# Shaping an antibody against a helical face of hemerythrin

How does an antibody hold on to a surface that is greasy in some places and highly charged in others? This site on hemerythrin, made of helices and nearby loops, mixes small and hydrophobic residues with arginine, lysine and aspartate. A binder must cover the nonpolar parts without leaving buried charges unpartnered.

Target sequence: MTEGHTVGTMPESNDVVLLLRKQHGQIRDLLDQVADGPADRRRESFERLTHLLVVHETAEQEIDHTYLRRSGGDGERVAARRTAEEDDATRALDALVAMDPDDAGFAERFRALRRDLLDHAAAEEDEEFPLLHDMAGPAALQAMAKATRAAEMLAPTRPHPGLDSVPKKAAAGPLAGLADRTRDAVRAVREHLP

Starting antibody Fv: VH: EVQLVESGGGLVQPGGSLRLSCAASGFDIEDSDIHWVRQAPGKGLEWVGLILVEVDFTIYDPKFQDRATISADNSKNTAYLQMNSLRAEDTAVYYCARLGDDGPDYWGQGTLVTVSS VL: DIQMTQSPSSLSASVGDRVTITCRASRDLFYLLNWYQQKPGKAPKVLIYYADNLEEGVPSRFSGSGSGTDYTLTISSLQPEDFATYYCLQMLKFPYTFGQGTKVEIK

In silico complex, binder last:
Amino acid sequence: MTEGHTVGTMPESNDVVLLLRKQHGQIRDLLDQVADGPADRRRESFERLTHLLVVHETAEQEIDHTYLRRSGGDGERVAARRTAEEDDATRALDALVAMDPDDAGFAERFRALRRDLLDHAAAEEDEEFPLLHDMAGPAALQAMAKATRAAEMLAPTRPHPGLDSVPKKAAAGPLAGLADRTRDAVRAVREHLP
Amino acid sequence: EVQLVESGGGLVQPGGSLRLSCAASGFDIEDSDIHWVRQAPGKGLEWVGLILVEVDFTIYDPKFQDRATISADNSKNTAYLQMNSLRAEDTAVYYCARLGDDGPDYWGQGTLVTVSS
Amino acid sequence: DIQMTQSPSSLSASVGDRVTITCRASRDLFYLLNWYQQKPGKAPKVLIYYADNLEEGVPSRFSGSGSGTDYTLTISSLQPEDFATYYCLQMLKFPYTFGQGTKVEIK
Repeated sequence: MTEGHTVGTMPESNDVVLLLRKQHGQIRDLLDQVADGPADRRRESFERLTHLLVVHETAEQEIDHTYLRRSGGDGERVAARRTAEEDDATRALDALVAMDPDDAGFAERFRALRRDLLDHAAAEEDEEFPLLHDMAGPAALQAMAKATRAAEMLAPTRPHPGLDSVPKKAAAGPLAGLADRTRDAVRAVREHLP
Repeated sequence: EVQLVESGGGLVQPGGSLRLSCAASGFDIEDSDIHWVRQAPGKGLEWVGLILVEVDFTIYDPKFQDRATISADNSKNTAYLQMNSLRAEDTAVYYCARLGDDGPDYWGQGTLVTVSS
Repeated sequence: DIQMTQSPSSLSASVGDRVTITCRASRDLFYLLNWYQQKPGKAPKVLIYYADNLEEGVPSRFSGSGSGTDYTLTISSLQPEDFATYYCLQMLKFPYTFGQGTKVEIK
């Protein structure tokens, strides 16, 4: 990290792999909070998880997986498999958004999703991230981190409402809007990458 | 406490250029997305573009993209809108804003640009 | 670009009336829409964010509702200080786009 000594704020996530690992830690914590945390906080934890997961996976698909496909062979195979897993996870997430978190069916479906997401994150950390590091130089990793951070800044955030301003939303509506907005932001940022 | 103040408006001839300033106080612009919005006299609001100051990244409405440049100077806590090749239809009050999607908006008072021969 | 159509373009009403302003988008917005009030010579002021969340300090007579392509701002009991022009803004896709505005006049 020759650039780690540069001016400005501390570059906590100057490398996209470090940023993504940090996000995986946040996702793991939220998965545990939904599964094992207080029932009266479960809806809130699930909403936070959903938001972070959609933003995280959309940015990965548009930035990291695109870069990996440039290598052909192993890069393309790994990116395709991870994208398929993310699409499956999004469909399972959509089904859960439509359910009451206190239903017994929610707990069973969430446990399955949690298992799949933990396996997915481990596969990225064990296979995808080392491959990305082998493929990309420090400047490219820094550019990808910049793009991922910009996508996070542009993603819509959930308002911090009072008790009576937490409205019911259409089951697929919030996720589709968040994904579309994140994708739009990421594509705009990609146009300015070298 | 949070405040945005635009300046740099005035009379300019068609084909001319102008740089507008948006001075921020009560927050660091490096942590924000700063938007420019304009309003022609008697007309509605029109979004011009934004800058994500931390990453120095800009997005524009395509109709301004070839003549507008949004930038920022962190040392002055100030954002800028440079407009070139000005036309009569660019006559408007120009606002800078921090548009909240999870909290309050902050808008400047606006600065008037008049494009006239 | 997402087209935003407000209705009506202007209206006159009496103090105490219920006023409804609608905004129709050319595609689903997924609640990513704000409502603004602008008084003559002033900057816009946000009233409602994310379609139905009342901004702090805004009187409770203002409310937002809607989903998909159709959104509504309601003033339950119009007051003299509500004379203004009202705008919706979509924040789903760039470029952000405003509705054309609704001028509310007090009789």

Numbering runs sequentially along each chain rather than following an antibody scheme. Residues marked heavy-chain or light-chain belong to the antibody, as do all mutations; other residues belong to the target. Every structure and binding outcome here is computed, not measured. The starting antibody, our first running best, has no reliably predicted placement on the target.

## Design 1: heavy-chain V55I

The predicted grip of the heavy-chain V55I variant tightens greatly. The new CDR-H2 isoleucine lies against Lys146, Arg149 and Ala150. Its extra carbon may help cover the alanine and the nonpolar stems of the two basic residues, although the uncertain starting pose prevents a direct comparison. This becomes the running best.

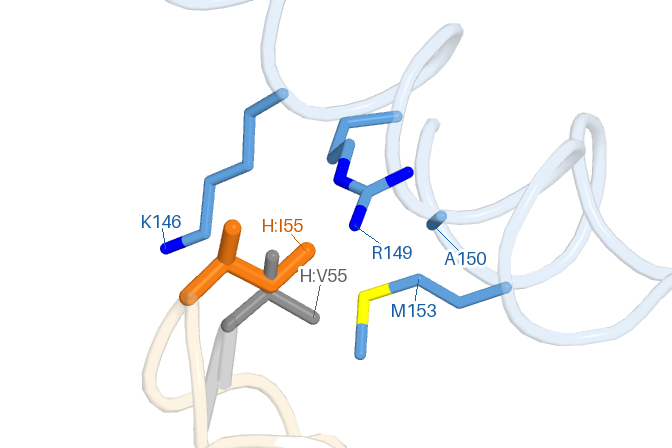
Heavy-chain V55I beside Lys146, Arg149, Ala150 and Met153, with the old side chain gray, the new one orange and target residues blue. Dashes in these pictures mark polar contacts in a single prediction; only those that persist from model to model count as bonds in the text.

## Design 2: heavy-chain I59V

The heavy-chain I59V mutant should bind about as well as the running best. Isoleucine in this CDR-H2 position rests on Ala188, which the shorter valine only grazes. Contacts with Leu154, Arg181 and His192 also disappear elsewhere, apparently at little cost. Heavy-chain Ile59 stays.

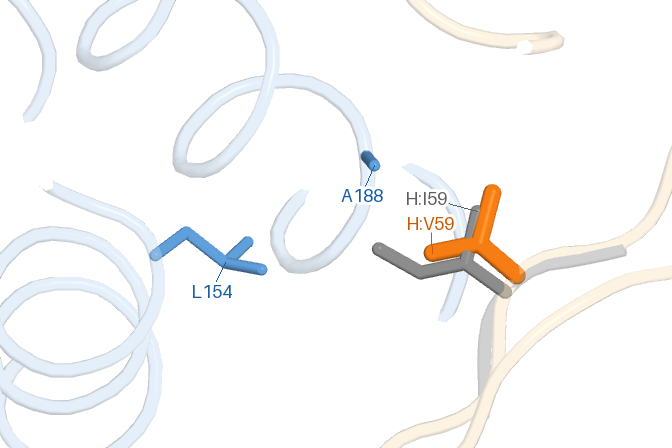
Heavy-chain I59V with Leu154 and Ala188.

## Design 3: heavy-chain F57V, light-chain F30Y and L92N

Taken together, heavy-chain F57V and light-chain F30Y and L92N appear to favor predicted binding strongly. In CDR-H2, heavy-chain Val57 keeps the phenylalanine's contacts with Lys146 and Val189 but gives up His192, while heavy-chain Ile59 now reaches Val189. In CDR-L1, light-chain Tyr30 still covers Ala176 and Gly177 and trades Ala172 for Asp180. Light-chain Asn92, in CDR-L3, only skims Gly177, Arg181 and Asp184.

A hydroxyl and an amide plausibly suit this charged neighborhood better than bare hydrocarbon, but no single mutation can take the credit. All three carry forward.

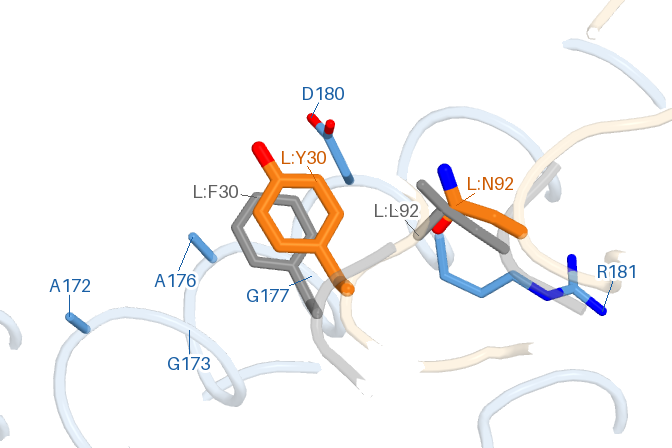
Light-chain F30Y and L92N near Ala176, Gly177, Asp180 and Arg181.

## Design 4: heavy-chain V57I, light-chain Y30R

With heavy-chain V57I and light-chain Y30R, the modelled grip loosens sharply. Light-chain Arg30 keeps Ala176 and Gly177 and forms a salt bridge with Asp180. Heavy-chain Ile57, however, loses Lys146, and the backbone hydrogen bond from heavy-chain Ile55 to that lysine goes too. A new salt bridge evidently does not guarantee a better design. Neither mutation is kept.

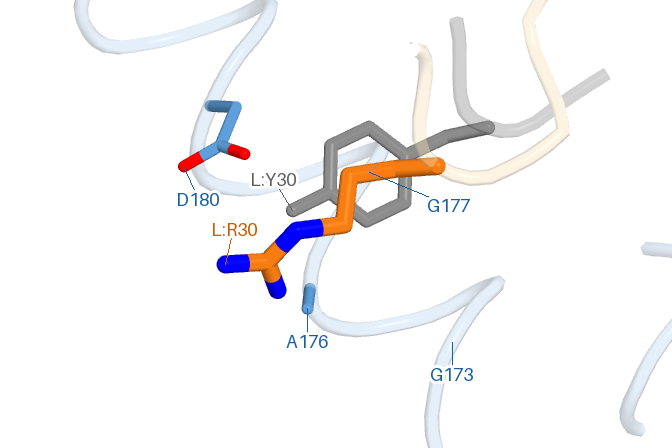
Light-chain Y30R with Gly173, Ala176, Gly177 and Asp180.

## Design 5: light-chain N53S

The light-chain N53S mutant is expected to bind much as the running best does. This CDR-L2 asparagine has no persistent target contact, whereas serine meets Pro161. Elsewhere, contacts appear at Leu154 and Lys146, and others lapse at His192 and Thr157. Either small polar residue seems acceptable at this edge, and the asparagine stays.

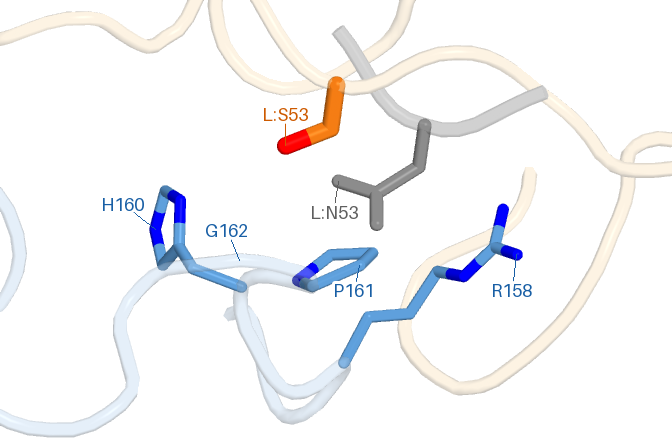
Light-chain N53S beside Arg158, His160, Pro161 and Gly162.

## Design 6: light-chain D52S and N53S

As a pair, light-chain D52S and N53S appear binding-neutral in the prediction. Light-chain Asp52 only brushes Pro161, and neither serine holds a lasting contact. Removing the negative charge makes little apparent difference, as one might expect of a peripheral position. The running best is unchanged.

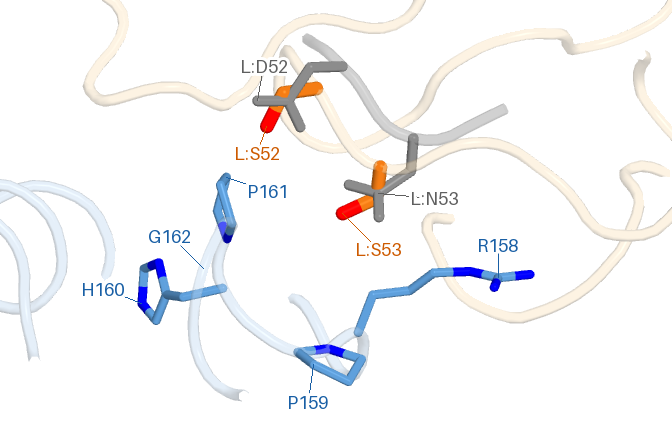
Light-chain D52S and N53S near the loop from Arg158 to Gly162.

## Design 7: heavy-chain L52H

The computed grip of the heavy-chain L52H variant loosens markedly. Leucine here, in CDR-H2, nestles against Ala150, Met153 and Leu154. Histidine keeps the last two but loses Ala150. Heavy-chain Ile55 also loses its backbone hydrogen bond to Lys146, although heavy-chain Asp56 gains one. A flat, polar ring probably fits this hydrophobic patch less well than leucine, which is retained.

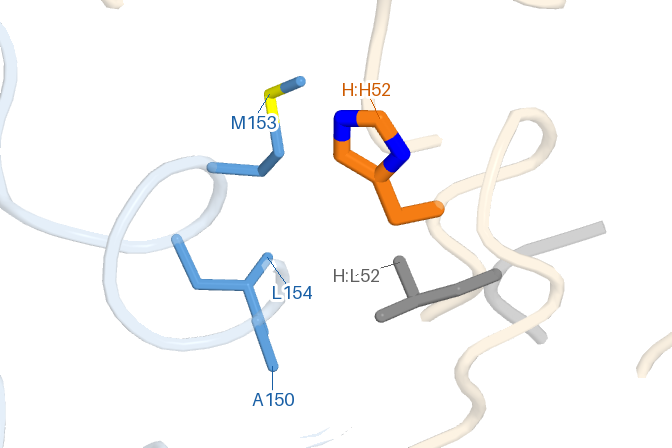
Heavy-chain L52H against Ala150, Met153 and Leu154.

## Design 8: heavy-chain L52N and T58V, light-chain N92R

The mutant carrying heavy-chain L52N and T58V with light-chain N92R should bind far less avidly than the running best. Heavy-chain Asn52 retains only Leu154 from the hydrophobic patch, while heavy-chain Val58 grazes His192 as threonine did. Light-chain Arg92 forms a salt bridge with Asp180, but light-chain Lys93 loses its own, so the aspartate merely changes partners. Poorer coverage of the patch is a plausible cause, though it is not isolated. All three are dropped.

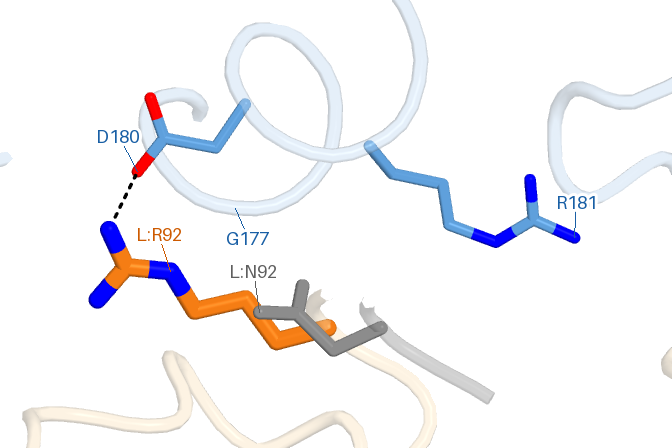
Light-chain N92R with Gly177, Asp180 and Arg181.

## Design 9: heavy-chain L52A and I59W, light-chain Y31T

In combination, heavy-chain L52A and I59W and light-chain Y31T appear to disfavor predicted binding severely. The antibody no longer has a dependable pose, so there are no new contacts to read. Alanine may leave the hydrophobic patch uncovered, and tryptophan may crowd Ala188 and Val189. Light-chain Tyr31 had no stable contact to lose. None is kept.

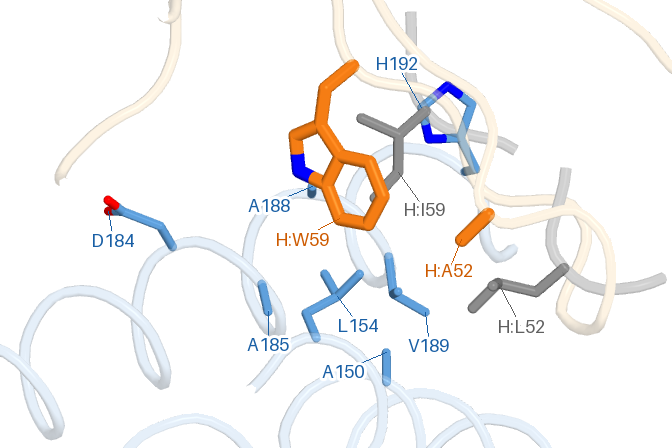
Heavy-chain L52A and I59W with target residues including Ala150, Leu154, Ala188 and Val189.

## Design 10: heavy-chain I59V

On the current background, heavy-chain I59V neither tightens nor loosens the predicted grip appreciably. Isoleucine's contacts with Ala188 and Val189 give way to glancing ones with those residues and His192. As in Design 2, this position seems able to spare a carbon. The isoleucine remains.

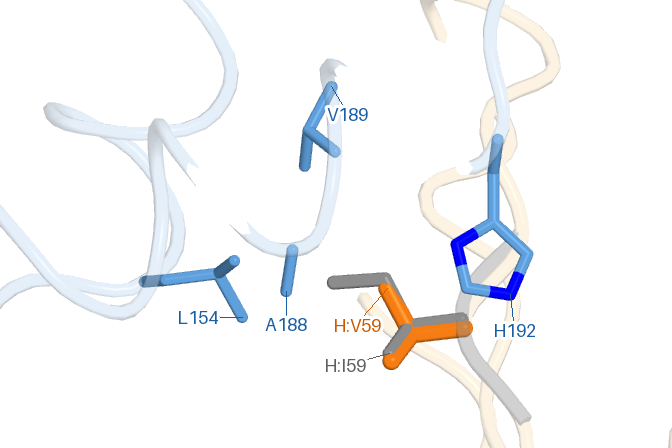
Heavy-chain I59V near Ala188, Val189 and His192.

## Design 11: light-chain Y30M and F94Y

The light-chain Y30M and F94Y mutant should bind much less avidly than the running best. Light-chain Met30 keeps Ala176 and Gly177 but loses Asp180. In CDR-L3, light-chain Tyr94 preserves contact with Leu154, Ala185 and Ala188 and the backbone hydrogen bond to Asp184, while shifting from Arg181 toward Asp184. These modest changes do not clearly explain the drop, although burying a hydroxyl among nonpolar residues could be costly. Both are discarded.

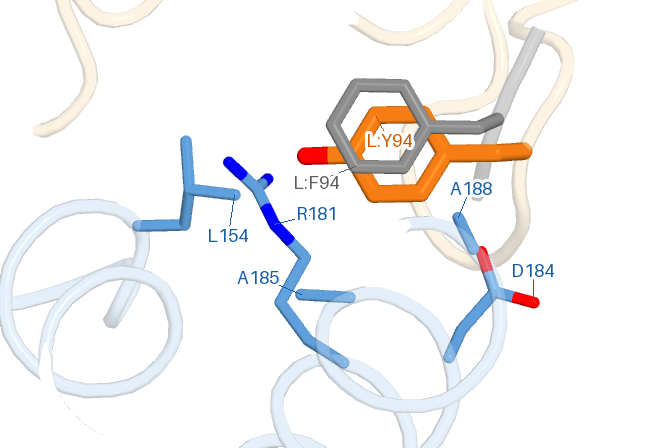
Light-chain F94Y among Leu154, Arg181, Asp184, Ala185 and Ala188.

## Design 12: heavy-chain I55Y and T58N, light-chain Y31N

Taken as a set, heavy-chain I55Y and T58N and light-chain Y31N appear to disfavor modelled binding. Each adds something locally. Heavy-chain Tyr55 keeps the isoleucine's partners and also leans on Lys146, heavy-chain Asn58 makes a backbone hydrogen bond with His192, and light-chain Asn31 reaches Pro161. Yet the salt bridges from heavy-chain Glu54 to Arg149 and from light-chain Lys93 to Asp180 are lost, which may outweigh those gains. The running best stands.

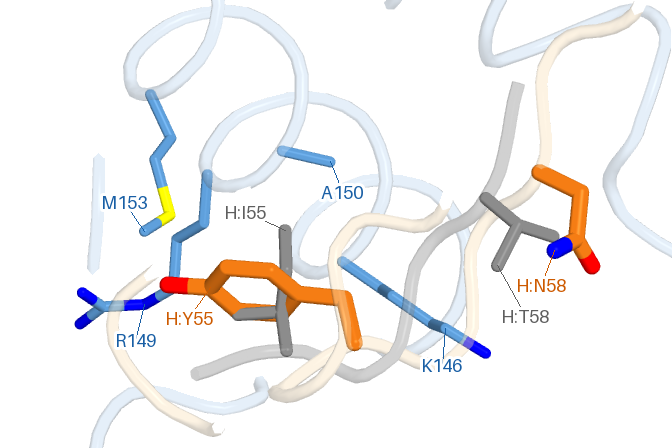
Heavy-chain I55Y and T58N with Lys146, Arg149, Ala150 and Met153.

## Design 13: heavy-chain L52I and I55F, light-chain M91V

With heavy-chain L52I and I55F and light-chain M91V, the expected grip loosens greatly. Heavy-chain Ile52 touches the same residues as leucine, and light-chain Val91 preserves a backbone hydrogen bond to Arg181. Heavy-chain Phe55 leans on Lys146 but loses Met153, and contacts with Val189 and His192 lapse elsewhere. So much survives that the contacts explain little; altered branching or bulk may spoil the fit. None carries forward.

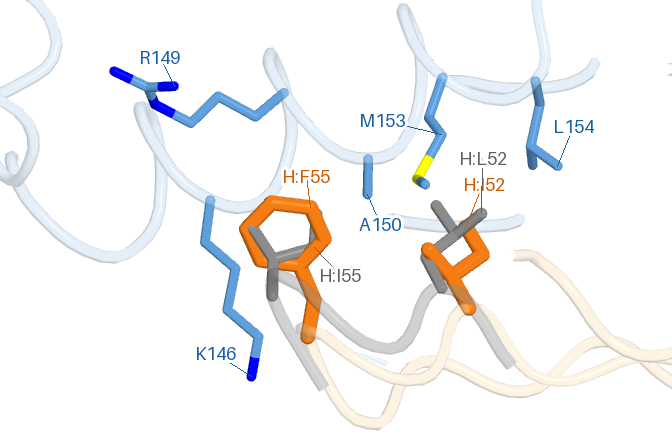
Heavy-chain L52I and I55F with Lys146, Arg149, Ala150, Met153 and Leu154.

## Design 14: heavy-chain E54W and D101I

The heavy-chain E54W and D101I mutant is predicted to bind far less avidly than the running best. Heavy-chain Trp54 contacts Pro11 and Arg149 but cannot replace the glutamate's salt bridge to that arginine. In CDR-H3, heavy-chain Ile101 meets Pro156 and gives up the aspartate's hydrogen bonds with Thr157. The pose also shifts, suggesting that one or both acids help position the antibody. Both acids stay.

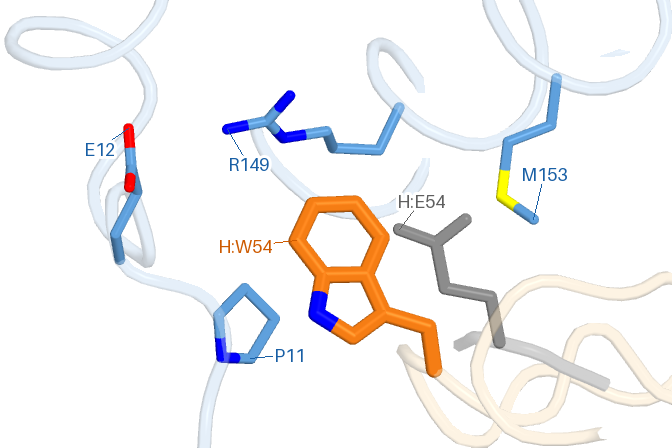
Heavy-chain E54W with Pro11, Glu12, Arg149 and Met153.

## Design 15: light-chain L32M and Y50P

Together, light-chain L32M and Y50P appear to favor predicted binding. In CDR-L1, light-chain Met32 keeps Arg181 and moves from Pro156 to Thr157. In CDR-L2, light-chain Pro50 gives up the tyrosine's contact with Pro156 and only brushes Thr157 and His160.

The likelier gains lie nearby. Arg158 acquires a backbone hydrogen bond with heavy-chain Gly100 and a salt bridge with heavy-chain Asp105, and light-chain Asn53 meets His160. Some contacts with Met153, Thr157 and Val189 are lost. Removing the bulky ring may let the target loop settle differently, though the mutations cannot be separated. This becomes the running best.

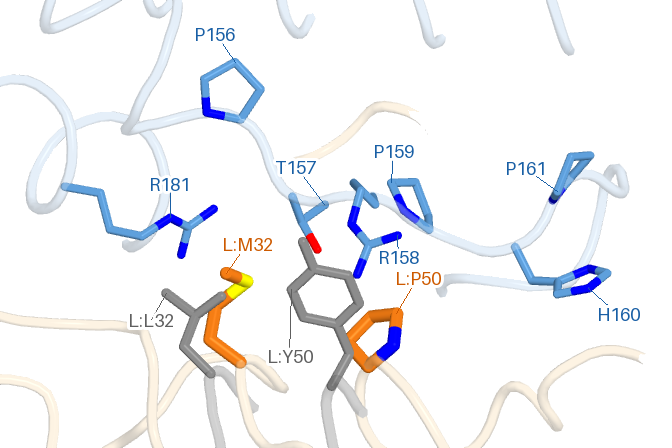
Light-chain L32M and Y50P with Arg181 and the loop from Pro156 to Pro161.

## Design 16: light-chain M91F

The computed grip of the light-chain M91F variant is essentially unchanged. Methionine in this CDR-L3 position now only skims Arg181, whereas phenylalanine makes a backbone hydrogen bond with it. Contacts with Met153 and Val189 return, but the new hydrogen bond and salt bridge to Arg158 vanish. These changes may roughly cancel, and the methionine stays.

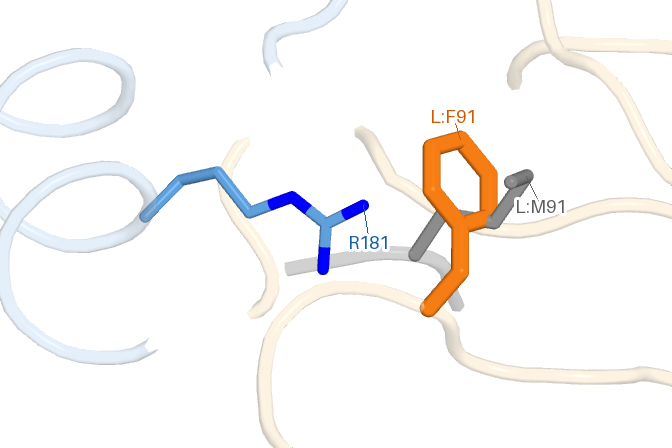
Light-chain M91F beside Arg181.

## The resulting antibody

Design 15 is the best overall, with a confidently modelled interface and far stronger predicted binding than the start. It carries heavy-chain V55I and F57V and light-chain F30Y, L32M, Y50P and L92N.

Final sequence: VH: EVQLVESGGGLVQPGGSLRLSCAASGFDIEDSDIHWVRQAPGKGLEWVGLILVEIDVTIYDPKFQDRATISADNSKNTAYLQMNSLRAEDTAVYYCARLGDDGPDYWGQGTLVTVSS VL: DIQMTQSPSSLSASVGDRVTITCRASRDLYYMLNWYQQKPGKAPKVLIYPADNLEEGVPSRFSGSGSGTDYTLTISSLQPEDFATYYCLQMNKFPYTFGQGTKVEIK

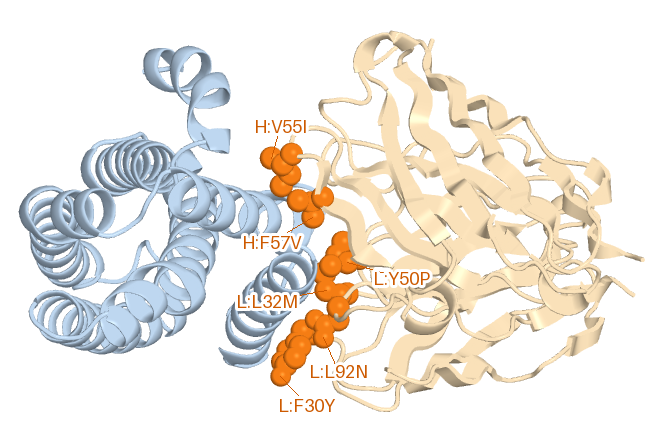
The final complex, with the target pale blue, the antibody pale orange and side chains that differ from the start as orange spheres.

## What this target wants from a binder

The predictions favor well-fitted aliphatic side chains in CDR-H2. Heavy-chain Leu52 covers Ala150, Met153 and Leu154, and heavy-chain Ile55 lies along Lys146, Arg149 and Ala150; these positions have the clearest single-mutation evidence. Heavy-chain Val57 spans Lys146 and Val189, while heavy-chain position 59 accepts isoleucine or valine.

The favored light chain offers aromatic rings, with light-chain Tyr30 over Gly173 and Gly177 and light-chain Phe94 against Leu154. It also pairs light-chain Met32, against Thr157 and Arg181, with the compact light-chain Pro50.

Polar partners complete the modelled interface. Heavy-chain Glu54 pairs with Arg149, heavy-chain Asp105 with Arg158, and light-chain Lys93 with Asp184, while light-chain Asn92 hydrogen-bonds to Arg181. Light-chain positions 52 and 53 tolerated serine on an earlier background.

The predictions discourage replacing heavy-chain Leu52, especially with a polar residue. More tentatively, because these mutations came in groups, they discourage aromatics at heavy-chain position 55, replacing light-chain Tyr30 or Phe94, swapping interface acids for hydrophobic residues, and adding arginines to reach Asp180.